# Replacing residues in a nanobody against a response regulatory domain

The target is a bacterial response regulatory domain-containing protein.

Target sequence: MAAILVVDDEPEIVTLLRFVLEQDGHAVASAVHGMDALEKLGIEPPDPARALPNLIVLDIMMPVMDGYQLNMRLQSHPRTKEIPILVLTAKGQKMRDLFEMAPNVAAYVQKPFDPKMLRELISGILTSRKDKNG

Starting nanobody, numbered sequentially like the target: QVQLQESGGGLVQAGGSLRLSCAASGNTSSIAAMGWYRQAPGKEREFVAGINTRGSTYYADSVKGRFTISRDNAKNTVYLQMNSLKPEDTAVYYCAVKRRLGGGIILGWGYWGQGTQVTVSS

The two are predicted to dock like this:
């Protein structure tokens, strides 16, 4: 069981992810763009008592504040820099290199995606250790 | 699946240089990016630098301008040129990879080599 924040402006995606992830016993919150996410995380305005998620699922293309801008904020903030990010985005995204190598990005997933595959991936991220050797 | 072998560590005086190498073998077609982490005694492992198969690079702020990562795609080998070394760069340096899975999925940094010791004396 984990707390997951889904940041995506597409209501069908949010509805699907909530349905699928809650079946695995996760608590799911949502945000419709980057500024909404920062408020819910207690980053802007600052609220250091705000409970943080164990994982953020993040779409890149959103209005107001896109996913790249949001992830830059998350990486630079001491409360959020260690939270794993799963990037969920459309094929052919121009900013792929910036997300692909960012250390807080635990996975990069192209839409459309298989919900069963996504559940397994998220489960693996939540159970992984940071210093696992191959 | 993927095996990583680091080399090039050693003892060097402050201000000196070292070049680390990491060769990947095994299922190398699944590698989306290669890079380096380091861990000093009593500290958490931290990201140093990464490079993807297209040659794009990403550096931690603490090493920008001093370290350069490069890749030989034909040999599945990455190099870390470390210049202007400081005692605080002393650490075990680990090679790491990001792997592709099918279906458009790229995993985060996860697979580690055994590490190579870098010691910078004053």
């Amino acid at each position: 069981m984990a707390a997951i924040l889904v940041v995506d402006d597409e209501p069908e995606i949010v509805t699907l992810l909530r349905f699928v992830l809650e079946q695995d016993g996760h608590a799911v919150a949502s945000a419709v763009h980057g500024m909404d996410a920062l408020e819910k995380l207690g980053i802007e305005p600052p609220d250091p008592a705000r409970a943080l998620p164990n994982l953020i699922v993040l779409d890149i293309m959103m209005p107001v504040m896109d996913g790249y801008q949001l992830n830059m904020r998350l990486q630079s903030h001491p409360r959020t820099k260690e939270i794993p990010i799963l990037v969920l985005t459309a094929k052919g995204q121009k900013m792929r290199d910036l997300f692909e190598m960012a250390p807080n990005v635990a996975a990069y997933v192209q839409k459309p995606f298989d919900p069963k595959m996504l559940r397994e991936l998220i489960s693996g991220i939540l159970t992984s250790r940071k210093d696992k050797n191959g | 699946q993927v095996q990583l072998q680091e080399s090039g560590g050693g003892l060097v005086q402050a201000g000196g240089s070292l070049r680390l190498s990491c060769a990947a073998s095994g299922n190398t077609s699944s590698i989306a990016a290669m890079g380096w982490y380091r861990q000093a005694p009593g500290k958490e492992r931290e990201f140093v630098a990464g490079i993807n198969t297209r040659g794009s690079t990403y550096y931690a702020d603490s090493v920008k301008g001093r370290f350069t990562i490069s890749r030989d795609n034909a040999k599945n080998t990455v190099y870390l040129q470390m210049n202007s070394l400081k005692p605080e760069d002393t650490a075990v340096y680990y090679c790491a990879v990001k792997r592709r899975l099918g279906g458009g999925i790229i995993l985060g940094w996860g697979y580690w080599g055994q590490g190579t010791q870098v010691t910078v004396s004053s």

Every structure and binding effect described here is a computational prediction, not a measurement.

## Round 1: G50D/K98P

With G50D/K98P, computed binding goes down sharply from the starting design, which remains the incumbent. The variant cannot be placed reliably. Binder Lys98, in CDR3, lies against target Glu100 and hydrogen-bonds to its backbone, a bond proline cannot donate. Aspartate also brings charge near the target's hydrophobic Met101, so either replacement could be responsible.

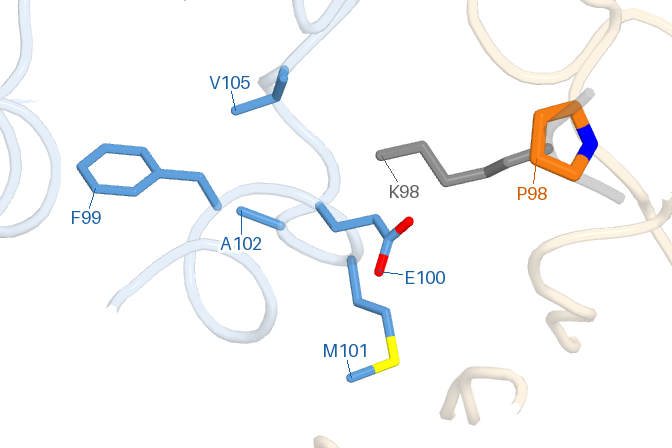
K98P laid onto the earlier pose, with the old side chain gray, the new one orange, and target residues including Glu100 and Met101 blue. In every panel, a dashed line is a polar contact in that particular model; the description keeps to bonds found in a majority of the models.

## Round 2: R54F/G110P

R54F/G110P sends computed binding far down, and no dependable pose emerges. Binder Arg54, in CDR2, forms salt bridges with target Asp97 and Glu100, which phenylalanine cannot reproduce. Binder Gly110 has no lasting target contact, though proline there might distort CDR3.

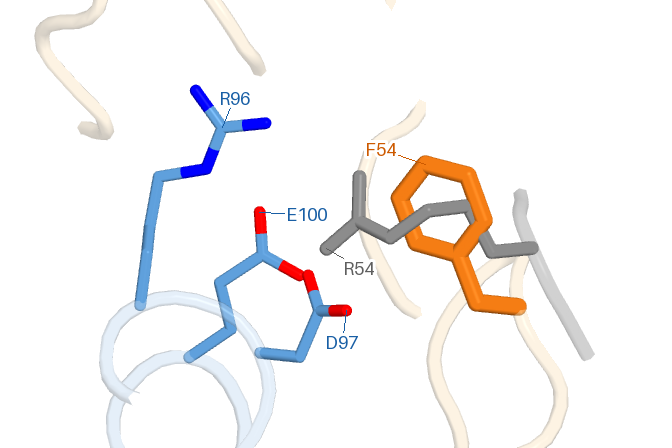
R54F beside target Arg96, Asp97 and Glu100.

## Round 3: I51F/G110S

Computed binding goes down with I51F/G110S. Neither position engages the target much, before or after, yet the pose shifts. The binder's framework gains contacts, including a salt bridge from Glu44 to target Lys81, while binder Phe47 leaves target Pro103 and binder Asn52 loses target Glu100 and Met101. The exchange appears unfavorable.

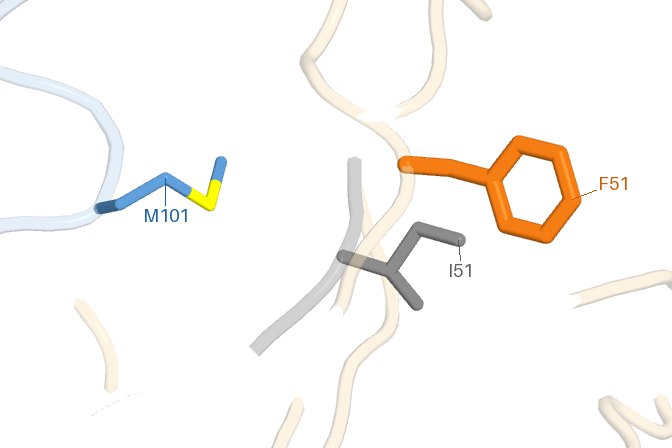
I51F near target Met101.

## Round 4: S56M/G108L

S56M/G108L takes computed binding steeply down, leaving the pose uncertain. Methionine removes the hydroxyl of binder Ser56, a hydrogen-bond partner of target Asp97. Binder Gly108 pairs backbone to backbone with target Ala106, and leucine may crowd that close approach.

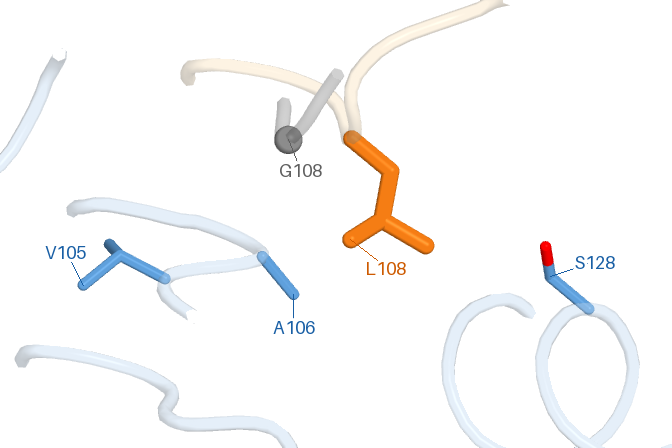
G108L with target Val105, Ala106 and Ser128.

## Round 5: G103D/I105T

Computed binding goes up with G103D/I105T, which becomes the incumbent. Binder Ile105 rests on target Val109 and Met117, whereas the smaller, more polar threonine only skims them. The new Asp103 grazes Met117. Binder Ile106 moves its packing from target Glu100 to Tyr108, and binder Gly104 loses its backbone bond to target Gln110. These contacts do not clearly explain the gain.

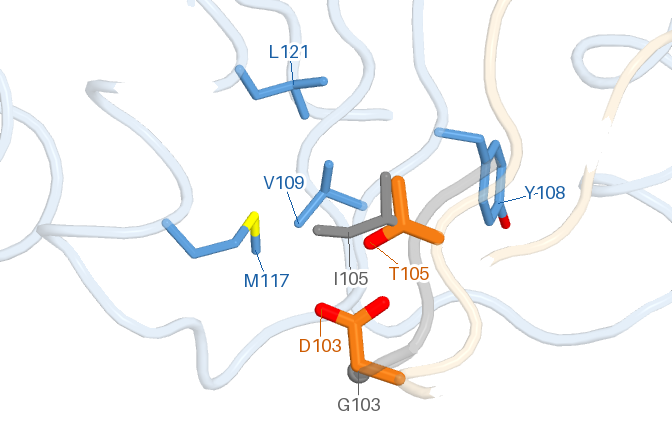
G103D/I105T with target Tyr108, Val109, Met117 and Leu121.

## Round 6: I51R/Y58F

After I51R/Y58F, computed binding goes down. Binder Phe58 keeps tyrosine's packing against target Met101, Ala102 and Pro103 but loses the hydrogen bond to target Gln75. Binder Arg51, like isoleucine, only brushes Met101. The cost might lie in putting charge at a position that usually faces the nanobody's core, but neither replacement is tested alone.

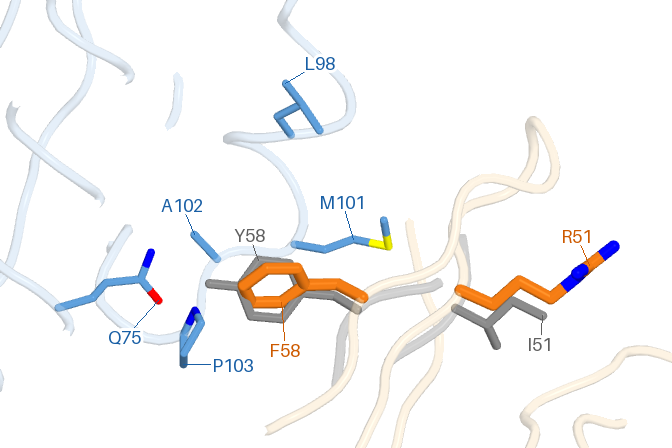
I51R/Y58F with target Gln75, Met101, Ala102 and Pro103.

## Round 7: G50W/T57L

G50W/T57L drives computed binding far down. Binder Trp50 presses on target Met101, which glycine hardly reaches, while position 57 stays peripheral. Binder Tyr58 loses its bond to target Gln75 and its packing against Ala102, suggesting that the bulky indole crowds its neighbors.

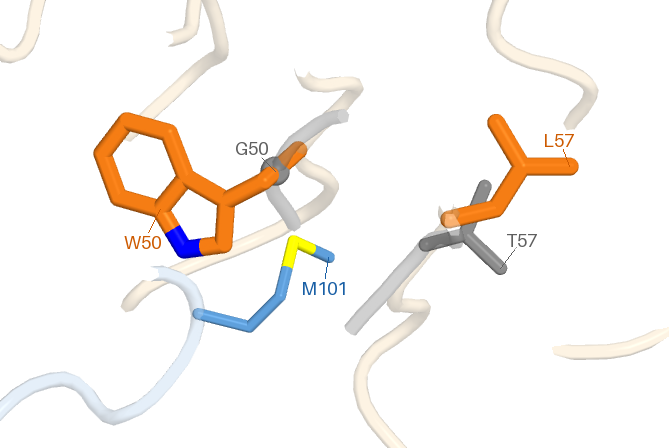
G50W/T57L around target Met101.

## Round 8: T105I/W109F

Computed binding goes down under T105I/W109F. Restoring binder Ile105 recovers the packing against target Val109 and Met117. Phenylalanine, however, lacks the ring NH through which binder Trp109 bonds to the backbone of target Met101. That loss may outweigh the recovered contacts.

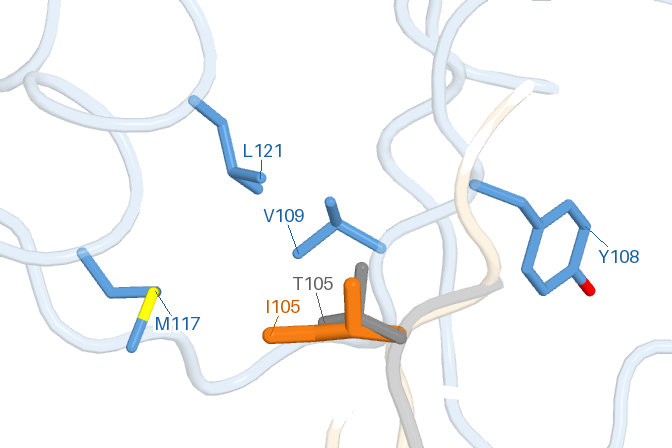
T105I with target Tyr108, Val109, Met117 and Leu121.

## Round 9: R54Y/S56T

R54Y/S56T brings computed binding down. Binder Thr56 preserves serine's hydrogen bond to target Asp97, but neutral Tyr54 gives up the salt bridges to target Asp97 and Glu100. Lost charge pairing is a plausible cause, although binder Trp109 also loses its bond to target Met101.

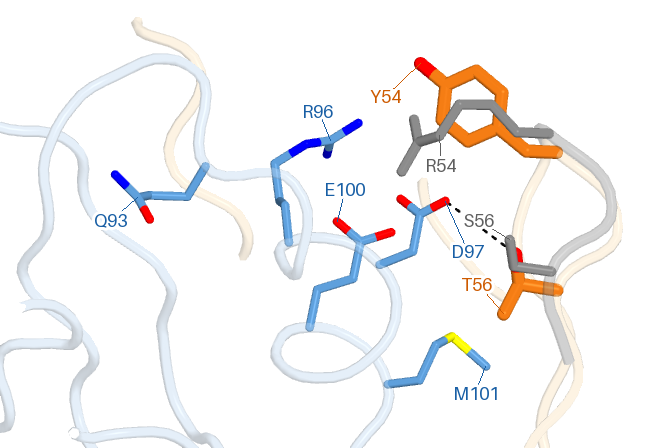
R54Y/S56T with target Arg96, Asp97 and Glu100.

## Round 10: T105V/I106Y

With T105V/I106Y, computed binding goes down a long way. Binder Val105 settles against target Val109 and Met117. Binder Tyr106 keeps isoleucine's backbone bond and packing with target Tyr108 and adds a hydrogen bond to target Arg96. The interface looks richer, so the contacts leave this drop unexplained.

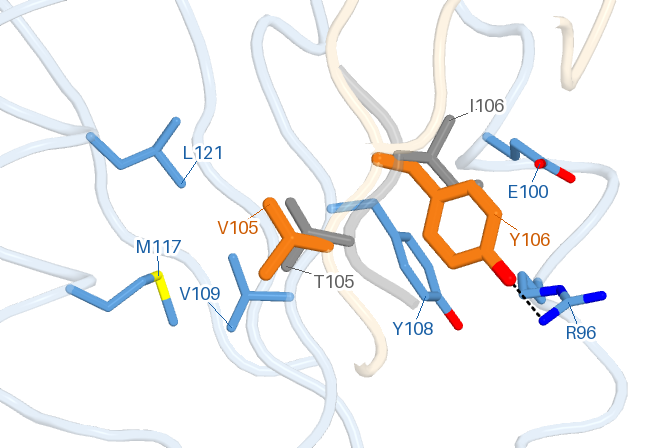
T105V/I106Y with target Arg96, Tyr108, Val109 and Met117.

## Round 11: D103N/L107I

D103N/L107I moves computed binding down. Binder Ile107 sits more firmly on target Leu121 than leucine does, and Asn103 grazes target Met117 just as aspartate does. The removed charge may matter, as may the accompanying loss of binder Trp109's bond to target Met101.

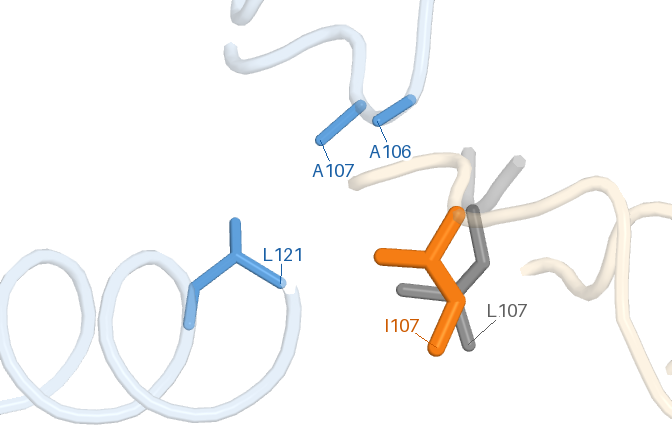
L107I with target Ala106, Ala107 and Leu121.

## Round 12: A33R/N52H

Computed binding goes sharply down with A33R/N52H, and no trustworthy pose is found. In the incumbent, binder Asn52 hydrogen-bonds to target Asp97 and Glu100, and Ala33, in CDR1, lies just within reach of target Met101. Histidine may disrupt those bonds, and a long, charged arginine may fit poorly beside methionine.

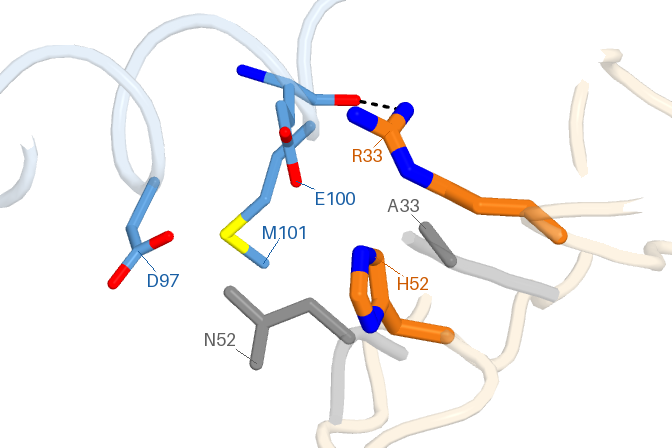
A33R/N52H with target Asp97, Glu100 and Met101.

## Round 13: K98P/I106M

K98P/I106M pushes computed binding far down, with no reliable placement. Proline cannot make binder Lys98's bonds to the backbone of target Glu100 and Val105. Round 1 shares this proline and this outcome, which casts suspicion on it, although methionine could also disturb binder Ile106's fit against target Tyr108.

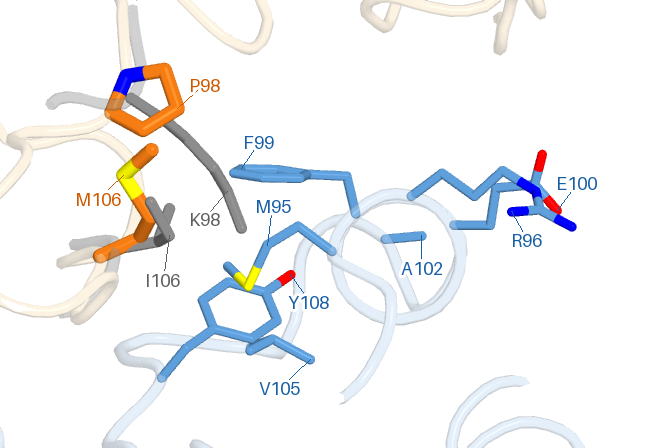
K98P/I106M with target Glu100, Val105 and Tyr108.

## Round 14: A33V/W109Y

A33V/W109Y sends computed binding up, and both replacements join the incumbent. Binder Val33 packs against target Glu100 and Met101, apparently filling space that alanine leaves open. Binder Tyr109 retains the hydrogen bond to Met101's backbone and adds packing against target Pro103. Binder Lys98 also gains a bond to the backbone of target Ala102. Either replacement, or both, may supply the benefit.

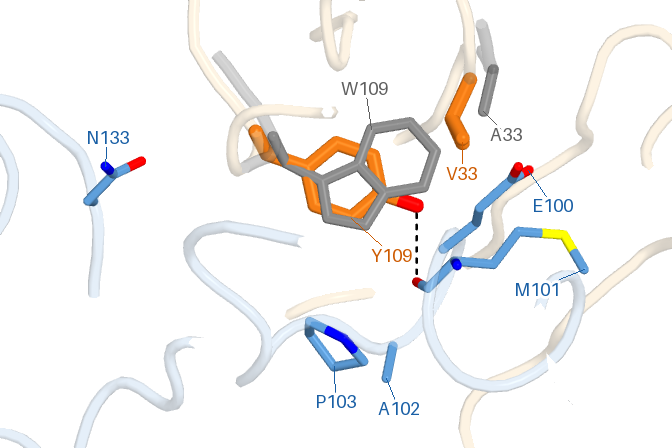
A33V/W109Y with target Glu100, Met101, Ala102 and Pro103.

## Round 15: Y58E/K98R

Computed binding goes down with Y58E/K98R. Binder Arg98 reproduces lysine's contacts, while Glu58 keeps only target Met101 among tyrosine's partners. A carboxylate probably suits that nonpolar side chain poorly. Binder Tyr109 also loses its hold on target Met101 and Pro103.

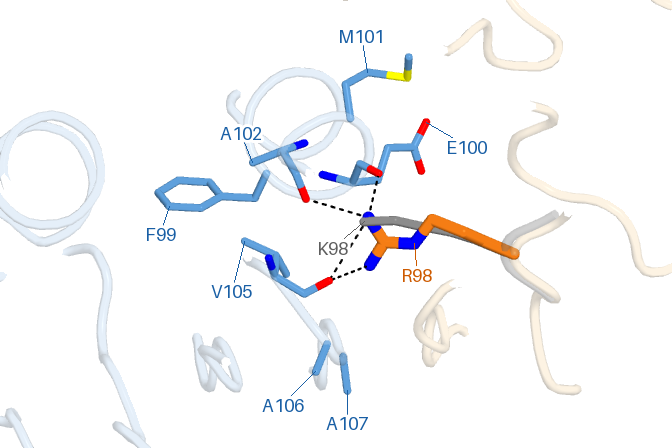
K98R with target Glu100, Ala102 and Val105.

## Round 16: T57I/R100H

Following T57I/R100H, computed binding goes down. Histidine relieves the close approach of like charges between binder Arg100 and target Arg96, and binder position 57 remains marginal. However, binder Tyr109 again loses its bond to target Met101 and its packing against Pro103, so the cost may be indirect.

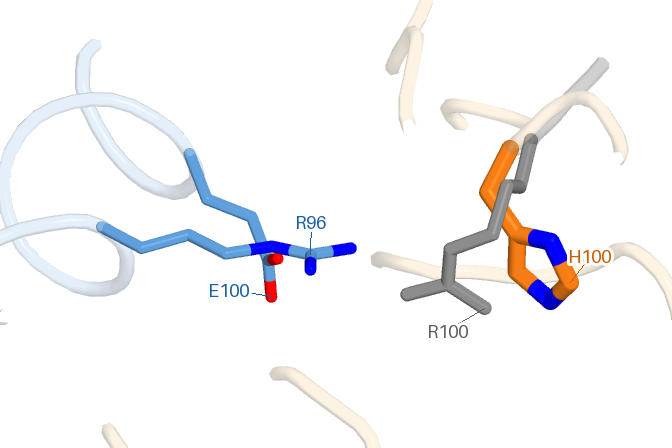
R100H near target Arg96 and Glu100.

## Round 17: G50A/Y58L

With G50A/Y58L, computed binding goes up, giving a new incumbent. Binder Ala50 adds a methyl group against target Met101, and Leu58 keeps contact with that methionine while giving up target Gln75, Ala102 and Pro103. Binder Ile106 regains packing against target Tyr108. Modest hydrophobic side chains seem to fit around Met101, and the Gln75 bond appears dispensable here.

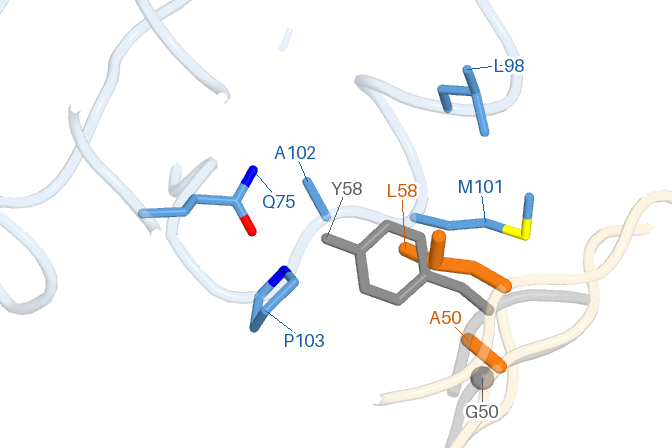
G50A/Y58L with target Gln75, Met101, Ala102 and Pro103.

## What the target wants from a binder

The best design carries A33V/G50A/Y58L/G103D/I105T/W109Y, and its computed binding is far above that of the start.

Final sequence: QVQLQESGGGLVQAGGSLRLSCAASGNTSSIAVMGWYRQAPGKEREFVAAINTRGSTLYADSVKGRFTISRDNAKNTVYLQMNSLKPEDTAVYYCAVKRRLGDGTILGYGYWGQGTQVTVSS

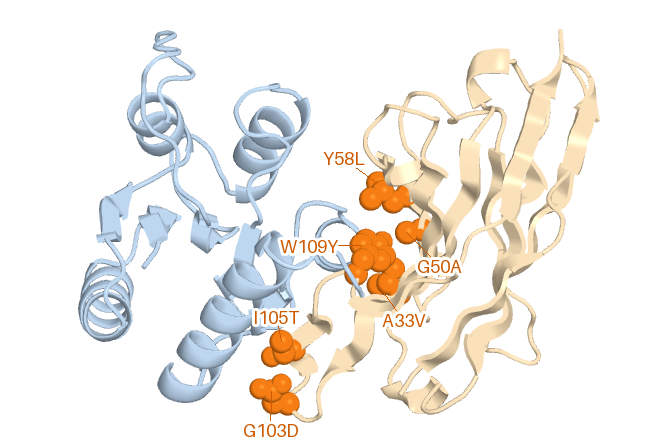
The final complex, with the target pale blue, the binder pale orange, and side chains that differ from the start as orange spheres.

Because replacements come in pairs, preferences at single positions are inferences. The predictions favor compact nonpolar side chains around target Met101, supplied by binder Val33, Ala50 and Leu58. The target's acidic Asp97 and Glu100 suit a positive Arg54 on the binder, supported by small hydrogen-bonding residues at 52 and 56.

In CDR3, they favor a long donor such as Lys98 reaching the target's backbone, and an aromatic donor such as Tyr109, which bonds to target Met101 and joins binder Phe47 against target Pro103. Binder Ile106 and Gly108 pair with the target's strand at Tyr108 and Ala106. Binder Asp103 and Thr105 are favored together, for unclear reasons.

The predictions disfavor designs with proline at binder position 98 or 110, bulk or charge at 33 or 50, an acid at 58, an aromatic at 54 or 106, or leucine at 108. Extra contacts alone do not ensure that computed binding goes up.